User: The target is an integron gene cassette protein from bacteria, and the binder is a 72-residue minibinder built from helices.
Target sequence: MNRFIHIRSNKFPILPGEQHELVNDGIYGKALAEYLQLKLADRDYVTPFVCCEDWGWWVEIKSAPNQAVPFKFGVCIYSAIPTEDEGEDQSPTDFACTEGTSGLRNWSWKKMRFIDTAPWTHQLHEELLEIFQADKDVEIIGTSEEFPL
Starting binder sequence: QPPLLTREELEELIRAGGFSLRGAFRAFRRTRAPRYSRRERRRALREIQRFHHALMQERGLSPPDFFRRRRR

Here is the predicted structure of the unmutated complex.
């Protein structure tokens, strides 16, 4: 499975106040995070919050459709640091998205074993592709194993 | 265009920054950025961003696991 989904769209601009929420200047993505939070909720995921991280934006997933998720799970959203050196940063148009899981082969102390996350990550990957495919204002550039930005 | 930072320089920045992307950016700004133009600084930050991602993949870690700043 090629983890990264590379999209291009103008519908995810820098949001008002976003610059003050960033961990690293120039690493935007809040609009896409909020968009996916809502779209995944429409597909019966429980997505209680989004937040900015060191590397990009995170969409938390507490539950997949009809199933609890027994590990930290969500969507990682990335954008490239703007290269223009004048004035205000320009809004990104290219983003990379991938499934994110916590941990050390997802060890469960409750079950005393490693948890195979592939069923959840494969389902989420397909849901993300379907969300983007359904949106005429979003172009899927492709998928890749390596970071595409 | 040729890269502004060598792999050895990138590894040093990541290590000096405690293996977080933010730490690497702070280390770059403190030690190396003054010798670059504004445009070159932005390019270097992007080189660091890409390298940090590649390093996480080499170690078999997803980004949320590697030097997470916030946990929820």
């Amino acid at each position: 499975m090629n983890r990264f989904i590379h999209i291009r769209s103008n519908k995810f601009p820098i949001l008002p106040g976003e610059q003050h929420e960033l961990v690293n200047d120039g690493i935007y993505g809040k609009a896409l995070a909020e968009y996916l939070q809502l779209k995944l909720a429409d597909r019966d995921y429980v997505t209680p919050f989004v937040c900015c991280e060191d590397w990009g934006w995170w969409v938390e997933i507490k539950s997949a459709p009809n199933q609890a998720v027994p590990f930290k799970f969500g969507v990682c959203i990335y954008s490239a640091i703007p290269t223009e050196d004048e004035g205000e940063d320009q809004s990104p148009t290219d983003f990379a998205c991938t499934e994110g899981t916590s941990g050390l082969r997802n060890w469960s102390w409750k079950k005393m074993r490693f948890i195979d996350t592939a069923p959840w990550t494969h389902q989420l990957h397909e849901e993300l592709l379907e969300i983007f495919q359904a949106d005429k204002d979003v172009e899927i550039i492709g998928t890749s194993e390596e970071f595409p930005l | 265009q040729p890269p502004l930072l060598t792999r050895e320089e990138l590894e040093e920045l990541i290590r000096a920054g405690g293996f977080s992307l933010r730490g690497a950016f702070r280390a770059f700004r403190r030690t190396r950025a003054p010798r670059y133009s504004r445009r070159e600084r932005r390019r270097a930050l992007r080189e660091i961003q890409r390298f940090h991602h590649a390093l996480m993949q080499e170690r078999g870690l997803s980004p949320p696991d590697f030097f997470r700043r916030r946990r929820r």
Which part of the target does the binder cover?

Model: It covers a patch made of strand residues E53, W58, Y78 and T101 and of loops holding V23, N24, I27, D54, W55, the stretch S79 to T83, E86, E145 to F147, and L149. The patch mixes aromatic and greasy side chains, exposed backbone and several acids. In the starting model, binder helix 2 brings L21, R22 and F25 to the D54 side. Helix 3 runs R42, R46, Q49, R50, H53 and Q57 past the S79 to T83 loop and the chain end near L149. Helix 4 sets P63 and P64 against target W55 and W58. Everything here is computed, not measured: poses are models, and each change in binding is a shift in how a structure prediction model scores that variant's interface.

User: Start with R to Y at position 70. In terms of binding, is this mutant an improvement or a regression over the starting design?

Model: An improvement, by prediction, so Y70 is carried forward. R70, on helix 4, used its side chain to hydrogen-bond the backbone of target C52. Y70 lies against target K72 instead. Elsewhere, binder R38 and R42 now form salt bridges with target E88. An aromatic ring may suit the long K72 side chain, but the shifts on helix 3 could matter as much.

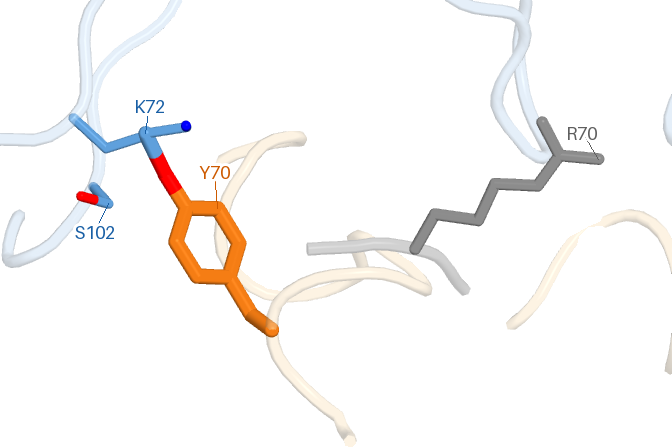
R to Y at position 70, near target K72 and S102, with the old side chain in gray, the new one in orange and the target's residues in blue. Throughout, dashed lines are the polar contacts of just the one model drawn; the text goes by what most predictions agree on, which may be fewer bonds.

User: Next, E to A at position 8 together with R to L at position 42. Does this pair weaken or strengthen the binder's grip on the target?

Model: Neither; the predicted grip is essentially unchanged, and the best design so far stays as it was. E8, on helix 1, has no steady contact before or after. R42, on helix 3, touches target T83, E84, D85 and E88, with salt bridges to D85 and E88. L42 keeps only T83. Losing those charge pairs seems to cost little, perhaps because R38 picks up a salt bridge with D85.

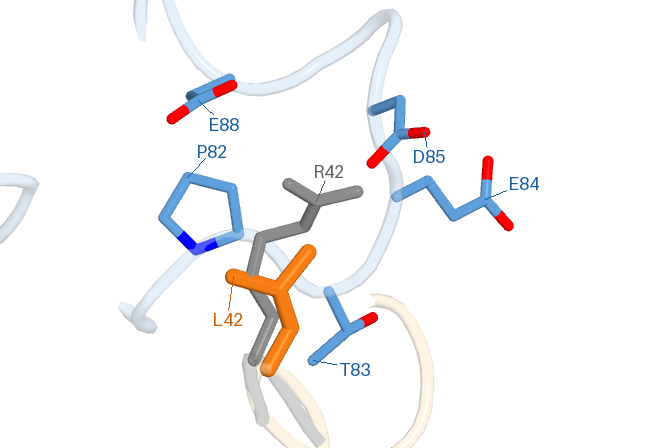
R to L at position 42, near target P82, T83, E84, D85 and E88.

User: With Q to L at position 49, does the binder become less sticky toward the target?

Model: Yes, far less sticky in the prediction, so Q49 stays. From the middle of helix 3, its side chain hydrogen-bonds the backbone of target S79 and I81 and rests against I81. With L49 the model no longer places the binder reliably. Leucine is similar in size but cannot hydrogen-bond, which probably leaves that backbone unsatisfied.

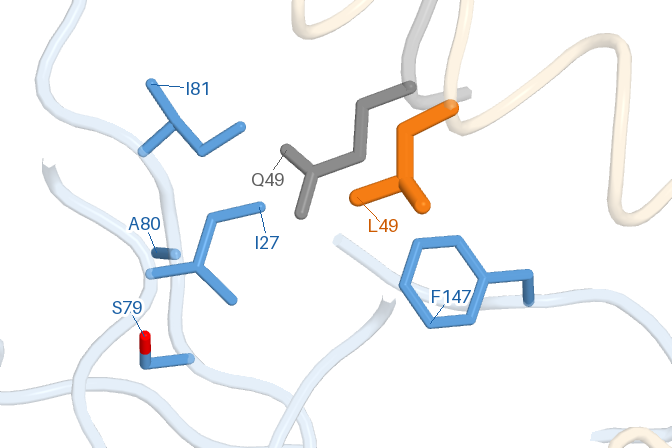
Q to L at position 49, near target I27, S79, A80, I81 and F147.

User: Now L to Q at position 21 together with Q to H at position 49. Is this mutant an improvement or a regression over the best design so far?

Model: A regression, and a large one by prediction; neither substitution is kept. L21, on helix 2, hydrogen-bonds target D54 through its own backbone, while Q49 holds the S79 and I81 backbone. The model loses its trusted placement of the binder, so neither contact can be counted on. Histidine differs from glutamine in shape and may not replace its bonds, but the pair cannot show which change does the harm.

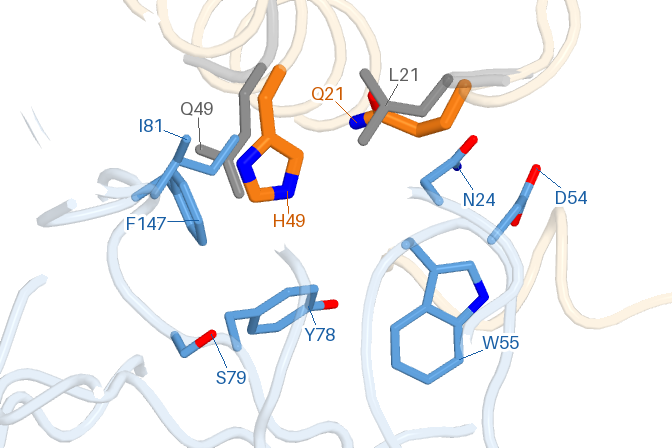
L to Q at position 21 and Q to H at position 49, near target D54, W55, S79 and I81.

User: What about R to D at position 42 with D to N at position 65? Does that weaken or strengthen the grip?

Model: It weakens it, according to the prediction, and the best design so far stands. D42 still touches target T83 and hydrogen-bonds the backbone of E84, but both salt bridges are gone. On helix 4, N65 gains a hydrogen bond to the backbone of target S102, where D65 made only slight contact. A likely reason for the loss is that D42 puts a negative charge beside target acids, though the two substitutions are not separated.

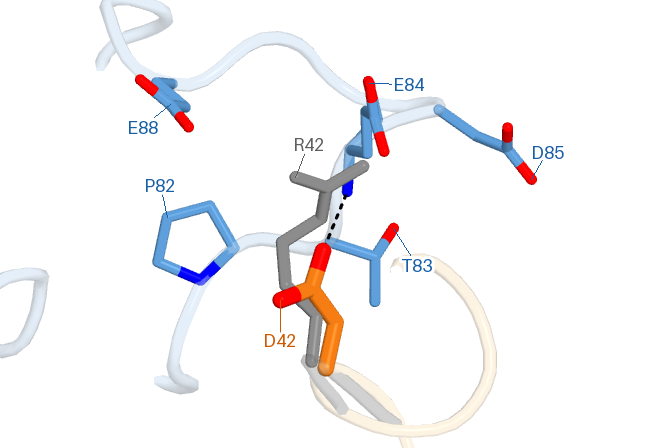
R to D at position 42, near target P82, T83, E84, D85 and E88.

User: Try Q to E at position 49. Does the binder become less sticky toward the target?

Model: Yes, far less sticky, the model predicts, so Q49 remains. E49 is nearly the same size as glutamine, yet the binder again has no dependable placement, and the contacts with target S79 and I81 go with it. The swap trades a neutral amide for a negative charge, so size alone is apparently not enough here.

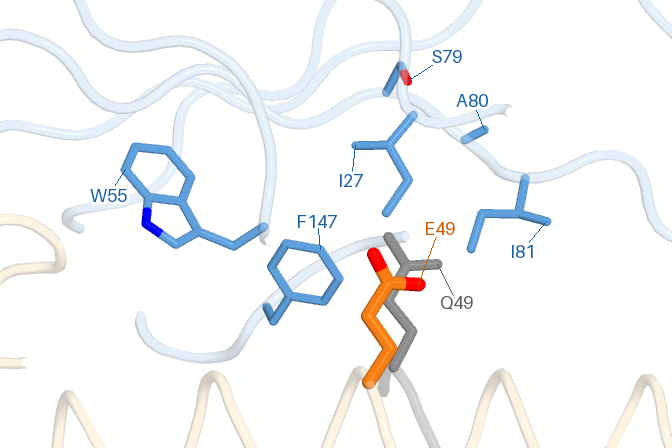
Q to E at position 49, near target S79, A80, I81 and F147.

User: With F to T at position 67, is the mutant an improvement or a regression?

Model: A regression, again a large one in the prediction, and F67 is retained. On helix 4, F67 lies against target E53, W55, W58 and K72. T67 reaches only E53 and W55. R22 gains a hydrogen bond to the backbone of target V23, but that does not rescue the score. Threonine is probably too small to fill a space lined by two tryptophans.

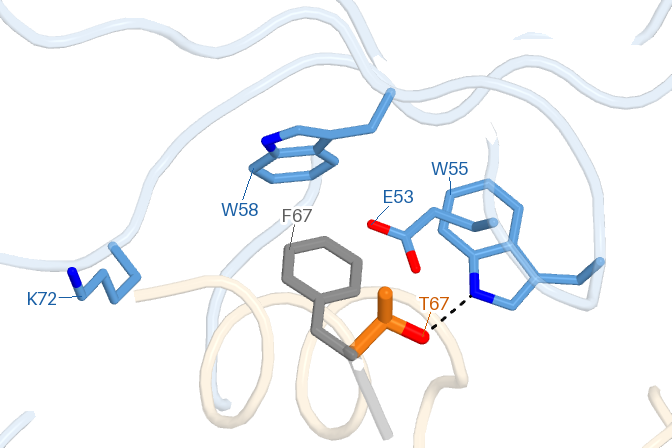
F to T at position 67, near target E53, W55, W58 and K72.

User: Consider R to L at position 38 with R to M at position 42. Does the pair weaken or strengthen the grip?

Model: It weakens it greatly, by prediction, and both arginines stay. R38 and R42, neighbors on helix 3, both form salt bridges with target E88, and R42 also pairs with D85. L38 has no steady contact, and M42 only grazes I81 and P82. Removing both positive charges beside an acidic stretch is a plausible cause, but the shares of the two substitutions are unknown.

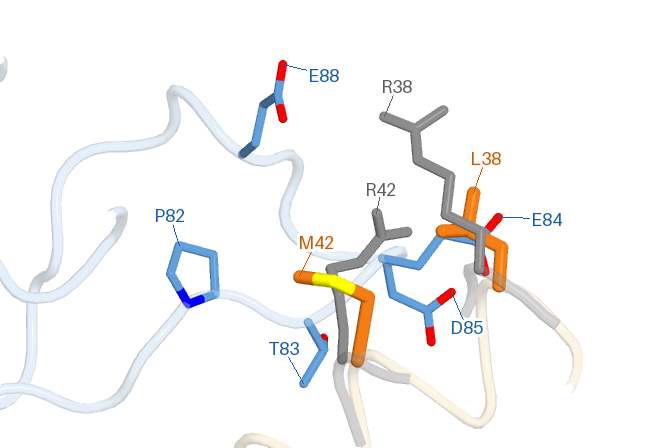
R to L at position 38 and R to M at position 42, near target T83, E84, D85 and E88.

User: And Q to W at position 49: does that make the binder less sticky?

Model: Yes, far less sticky in the model's estimate, so Q49 is kept once more. The binder's placement becomes unreliable, and the bonds to the target S79 and I81 backbone cannot be counted on. Tryptophan is much bulkier than glutamine and has no amide side chain, so it probably neither fits nor replaces those bonds.

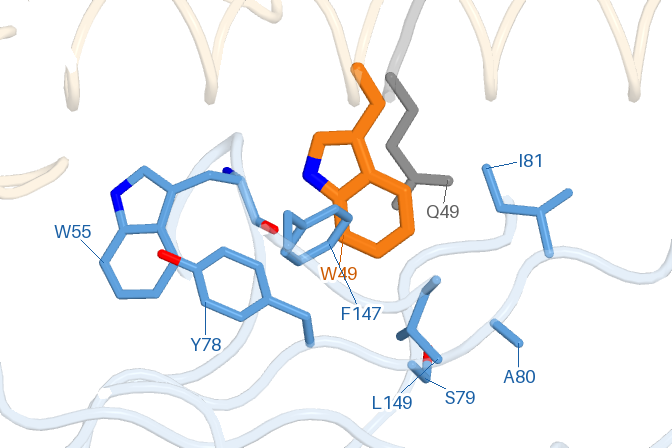
Q to W at position 49, near target Y78, S79, I81 and F147.

User: Take L to F at position 45 with H to A at position 53. Improvement or regression?

Model: A large regression, as predicted, and the best design so far is unchanged. Both residues are on helix 3. L45 rests on target I81, which F45 only brushes. H53 lies against target Y78 and F147, and A53 keeps F147 alone. Alanine probably leaves a gap beside Y78, though F45 may share the blame.

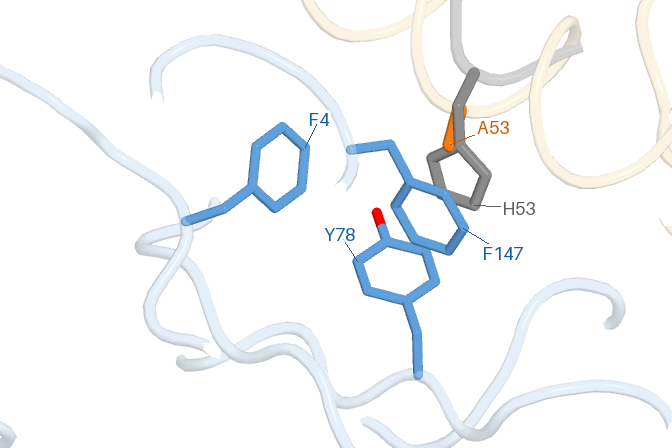
H to A at position 53, near target F4, Y78 and F147.

User: Now S to T at position 20 together with P to M at position 64. Does this weaken or strengthen the grip?

Model: It strengthens it, the prediction says, so T20 and M64 join Y70 in the new best design so far. Position 20, in a loop, makes slight contact with target D54 either way. On helix 4, P64 touches W58, G100, T101 and S102, while M64 concentrates on W58. R46 also gains contact with target I81 and a hydrogen bond to the backbone of L149. Methionine's long, greasy side chain plausibly suits W58, but the gain belongs to the pair.

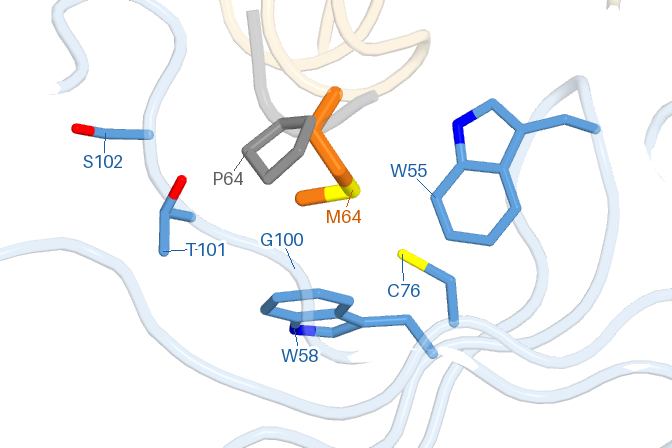
P to M at position 64, near target W55, W58, G100, T101 and S102.

User: With R to A at position 59, does the binder become less sticky?

Model: Yes, less sticky by prediction, so R59 stays. It sits on helix 3 without a steady target contact, and so does A59. R46 swaps its bond to the backbone of target L149 for one to the backbone of I81. The contacts do not really explain the drop.

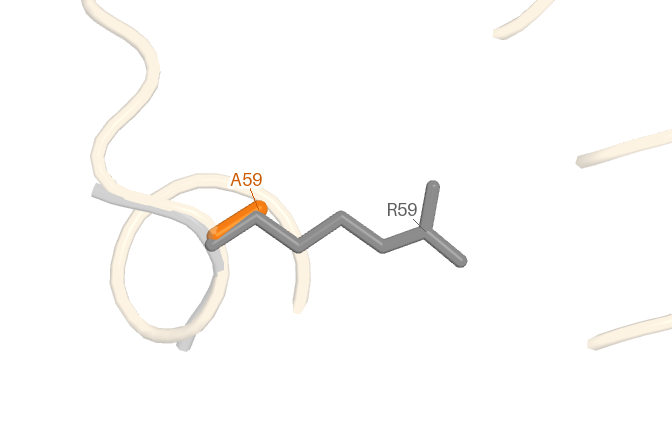
R to A at position 59, with no target residue close enough to draw.

User: What of L to D at position 21, this time alone? Improvement or regression?

Model: A regression, and a large one in the prediction; L21 is kept. L21 hydrogen-bonds target D54 through its backbone and rests against D54 and W55. With D21 the binder loses its reliable placement. Aspartate gives up the greasy surface facing W55 and adds a negative charge near D54, a likely double penalty.

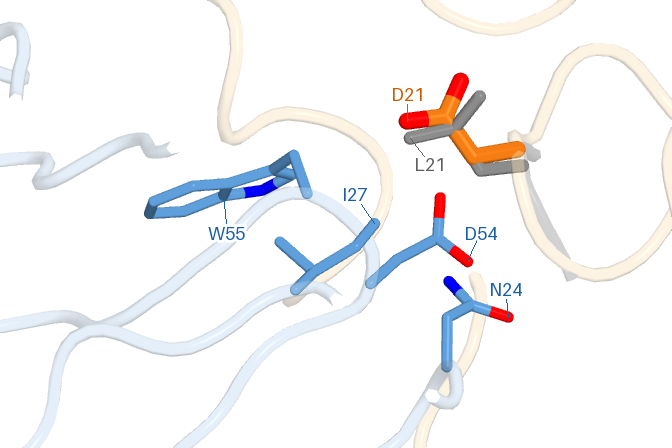
L to D at position 21, near target N24, I27, D54 and W55.

User: Does E to R at position 11 weaken or strengthen the grip?

Model: It weakens it, by prediction, and E11 remains. This helix 1 residue has no steady target contact in either form. R46 loses its contact with target I81 and its bond to the L149 backbone, but nothing in the contacts shows how position 11 would cause that.

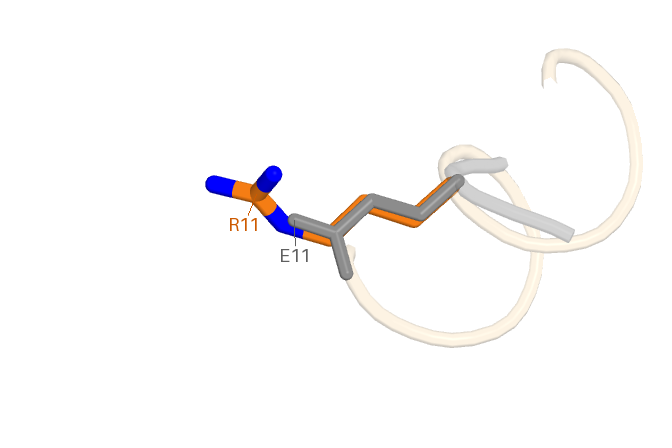
E to R at position 11, with no target residue close enough to draw.

User: With E to A at position 8 on its own, is the binder less sticky?

Model: No, about equally sticky in the prediction, and the best design so far keeps E8. Neither side chain has a steady contact with the target, which fits the lack of change.

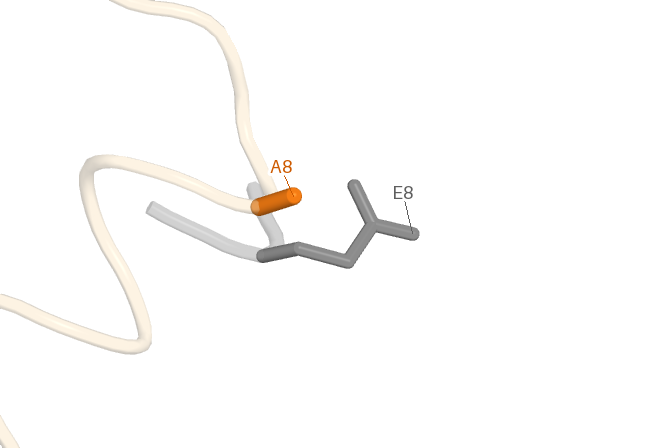
E to A at position 8, with no target residue close enough to draw.

User: Try R to L at position 42 with Y back to R at position 70. Improvement or regression?

Model: Neither; the mutant is predicted to perform on par, so nothing is carried forward. In the current model R42 touches only target T83, and L42 touches T83 and E88. Position 70 has no steady contact as Y or R. With no salt bridge left at position 42 to lose, a neutral result is unsurprising.

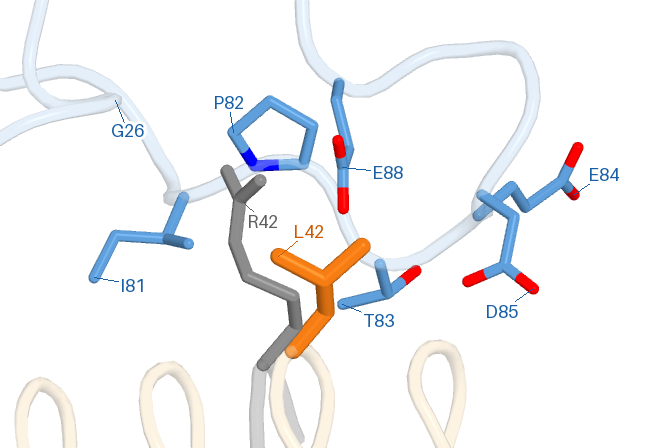
R to L at position 42, near target P82, T83, E84, D85 and E88.

User: How about T back to S at position 20 with D to E at position 65? Weaker or stronger grip?

Model: Weaker, in the model's prediction, and T20 and D65 stay. S20 makes the same slight contact with target D54. E65 actually gains contact with S102 and G103, while R46 loses I81 and the L149 backbone. The longer acid may disturb the fit, but the contacts don't settle it.

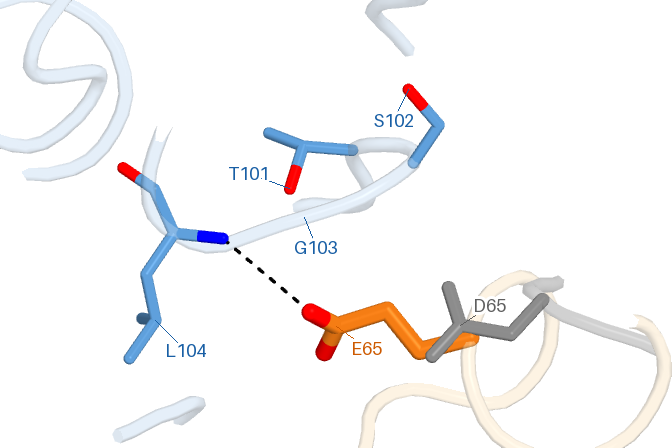
D to E at position 65, near target T101, S102, G103 and L104.

User: And H to F at position 53 with M to A at position 64: less sticky?

Model: Yes, less sticky by prediction, and neither substitution is adopted. F53 still meets target Y78 and F147. A64 loses W58 and only skims G100, T101 and S102, although F67 regains W55. Alanine is probably too short to cover W58, but the part played by F53 is unresolved.

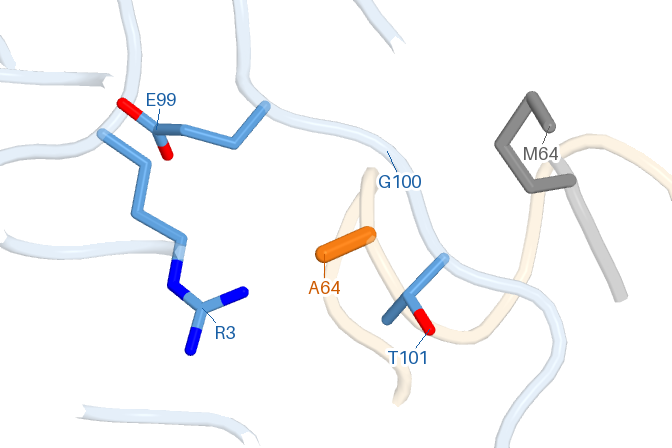
M to A at position 64, near target R3, E99, G100 and T101.

User: Which design is best overall?

Model: The one carrying T20, M64 and Y70, predicted to bind far better than the start. Whether it truly binds is unknown.
Final binder sequence: QPPLLTREELEELIRAGGFTLRGAFRAFRRTRAPRYSRRERRRALREIQRFHHALMQERGLSPMDFFRRYRR

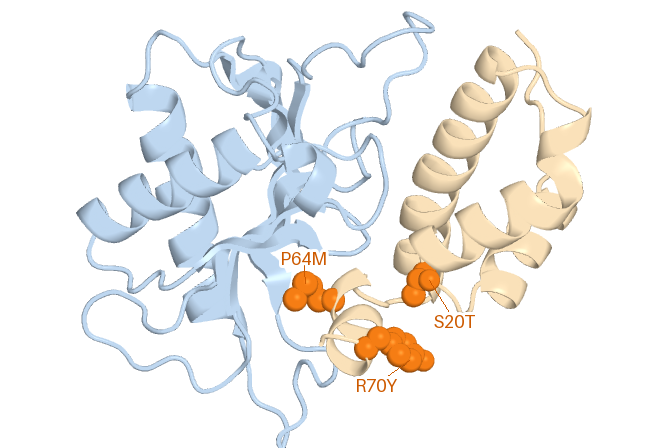
The whole final complex, with the target in pale blue, the binder in pale orange and the side chains that differ from the start as orange spheres.

User: So what does this target want from a binder?

Model: Above all, the predictions favor glutamine at position 49, where a neutral amide meets the backbone of target S79 and I81. Leucine, glutamate and tryptophan each fail badly there alone, and histidine fails in a pair. Position 21 wants a greasy leucine by W55 and D54; avoid aspartate, and probably glutamine. Position 67 wants a large aromatic between W55 and W58, not threonine.

Other lessons are softer. Methionine at 64 looks suited to W58, but it was only tested alongside other changes. Histidine at 53 is the safe choice beside Y78 and F147, since alanine and phenylalanine both came in losing pairs. Position 42 accepts arginine or leucine, while aspartate and methionine sit in weaker pairs. Near E84, D85 and E88, extra negative charge looks unwise. Aspartate at 65 is best left alone, as both pairs that changed it lose.

Y70 helps when introduced, yet reverting it alongside L42 later costs nothing, so its value is uncertain. Position 8 is free to change to alanine, but R59 and E11 are better kept, even though their contacts don't say why.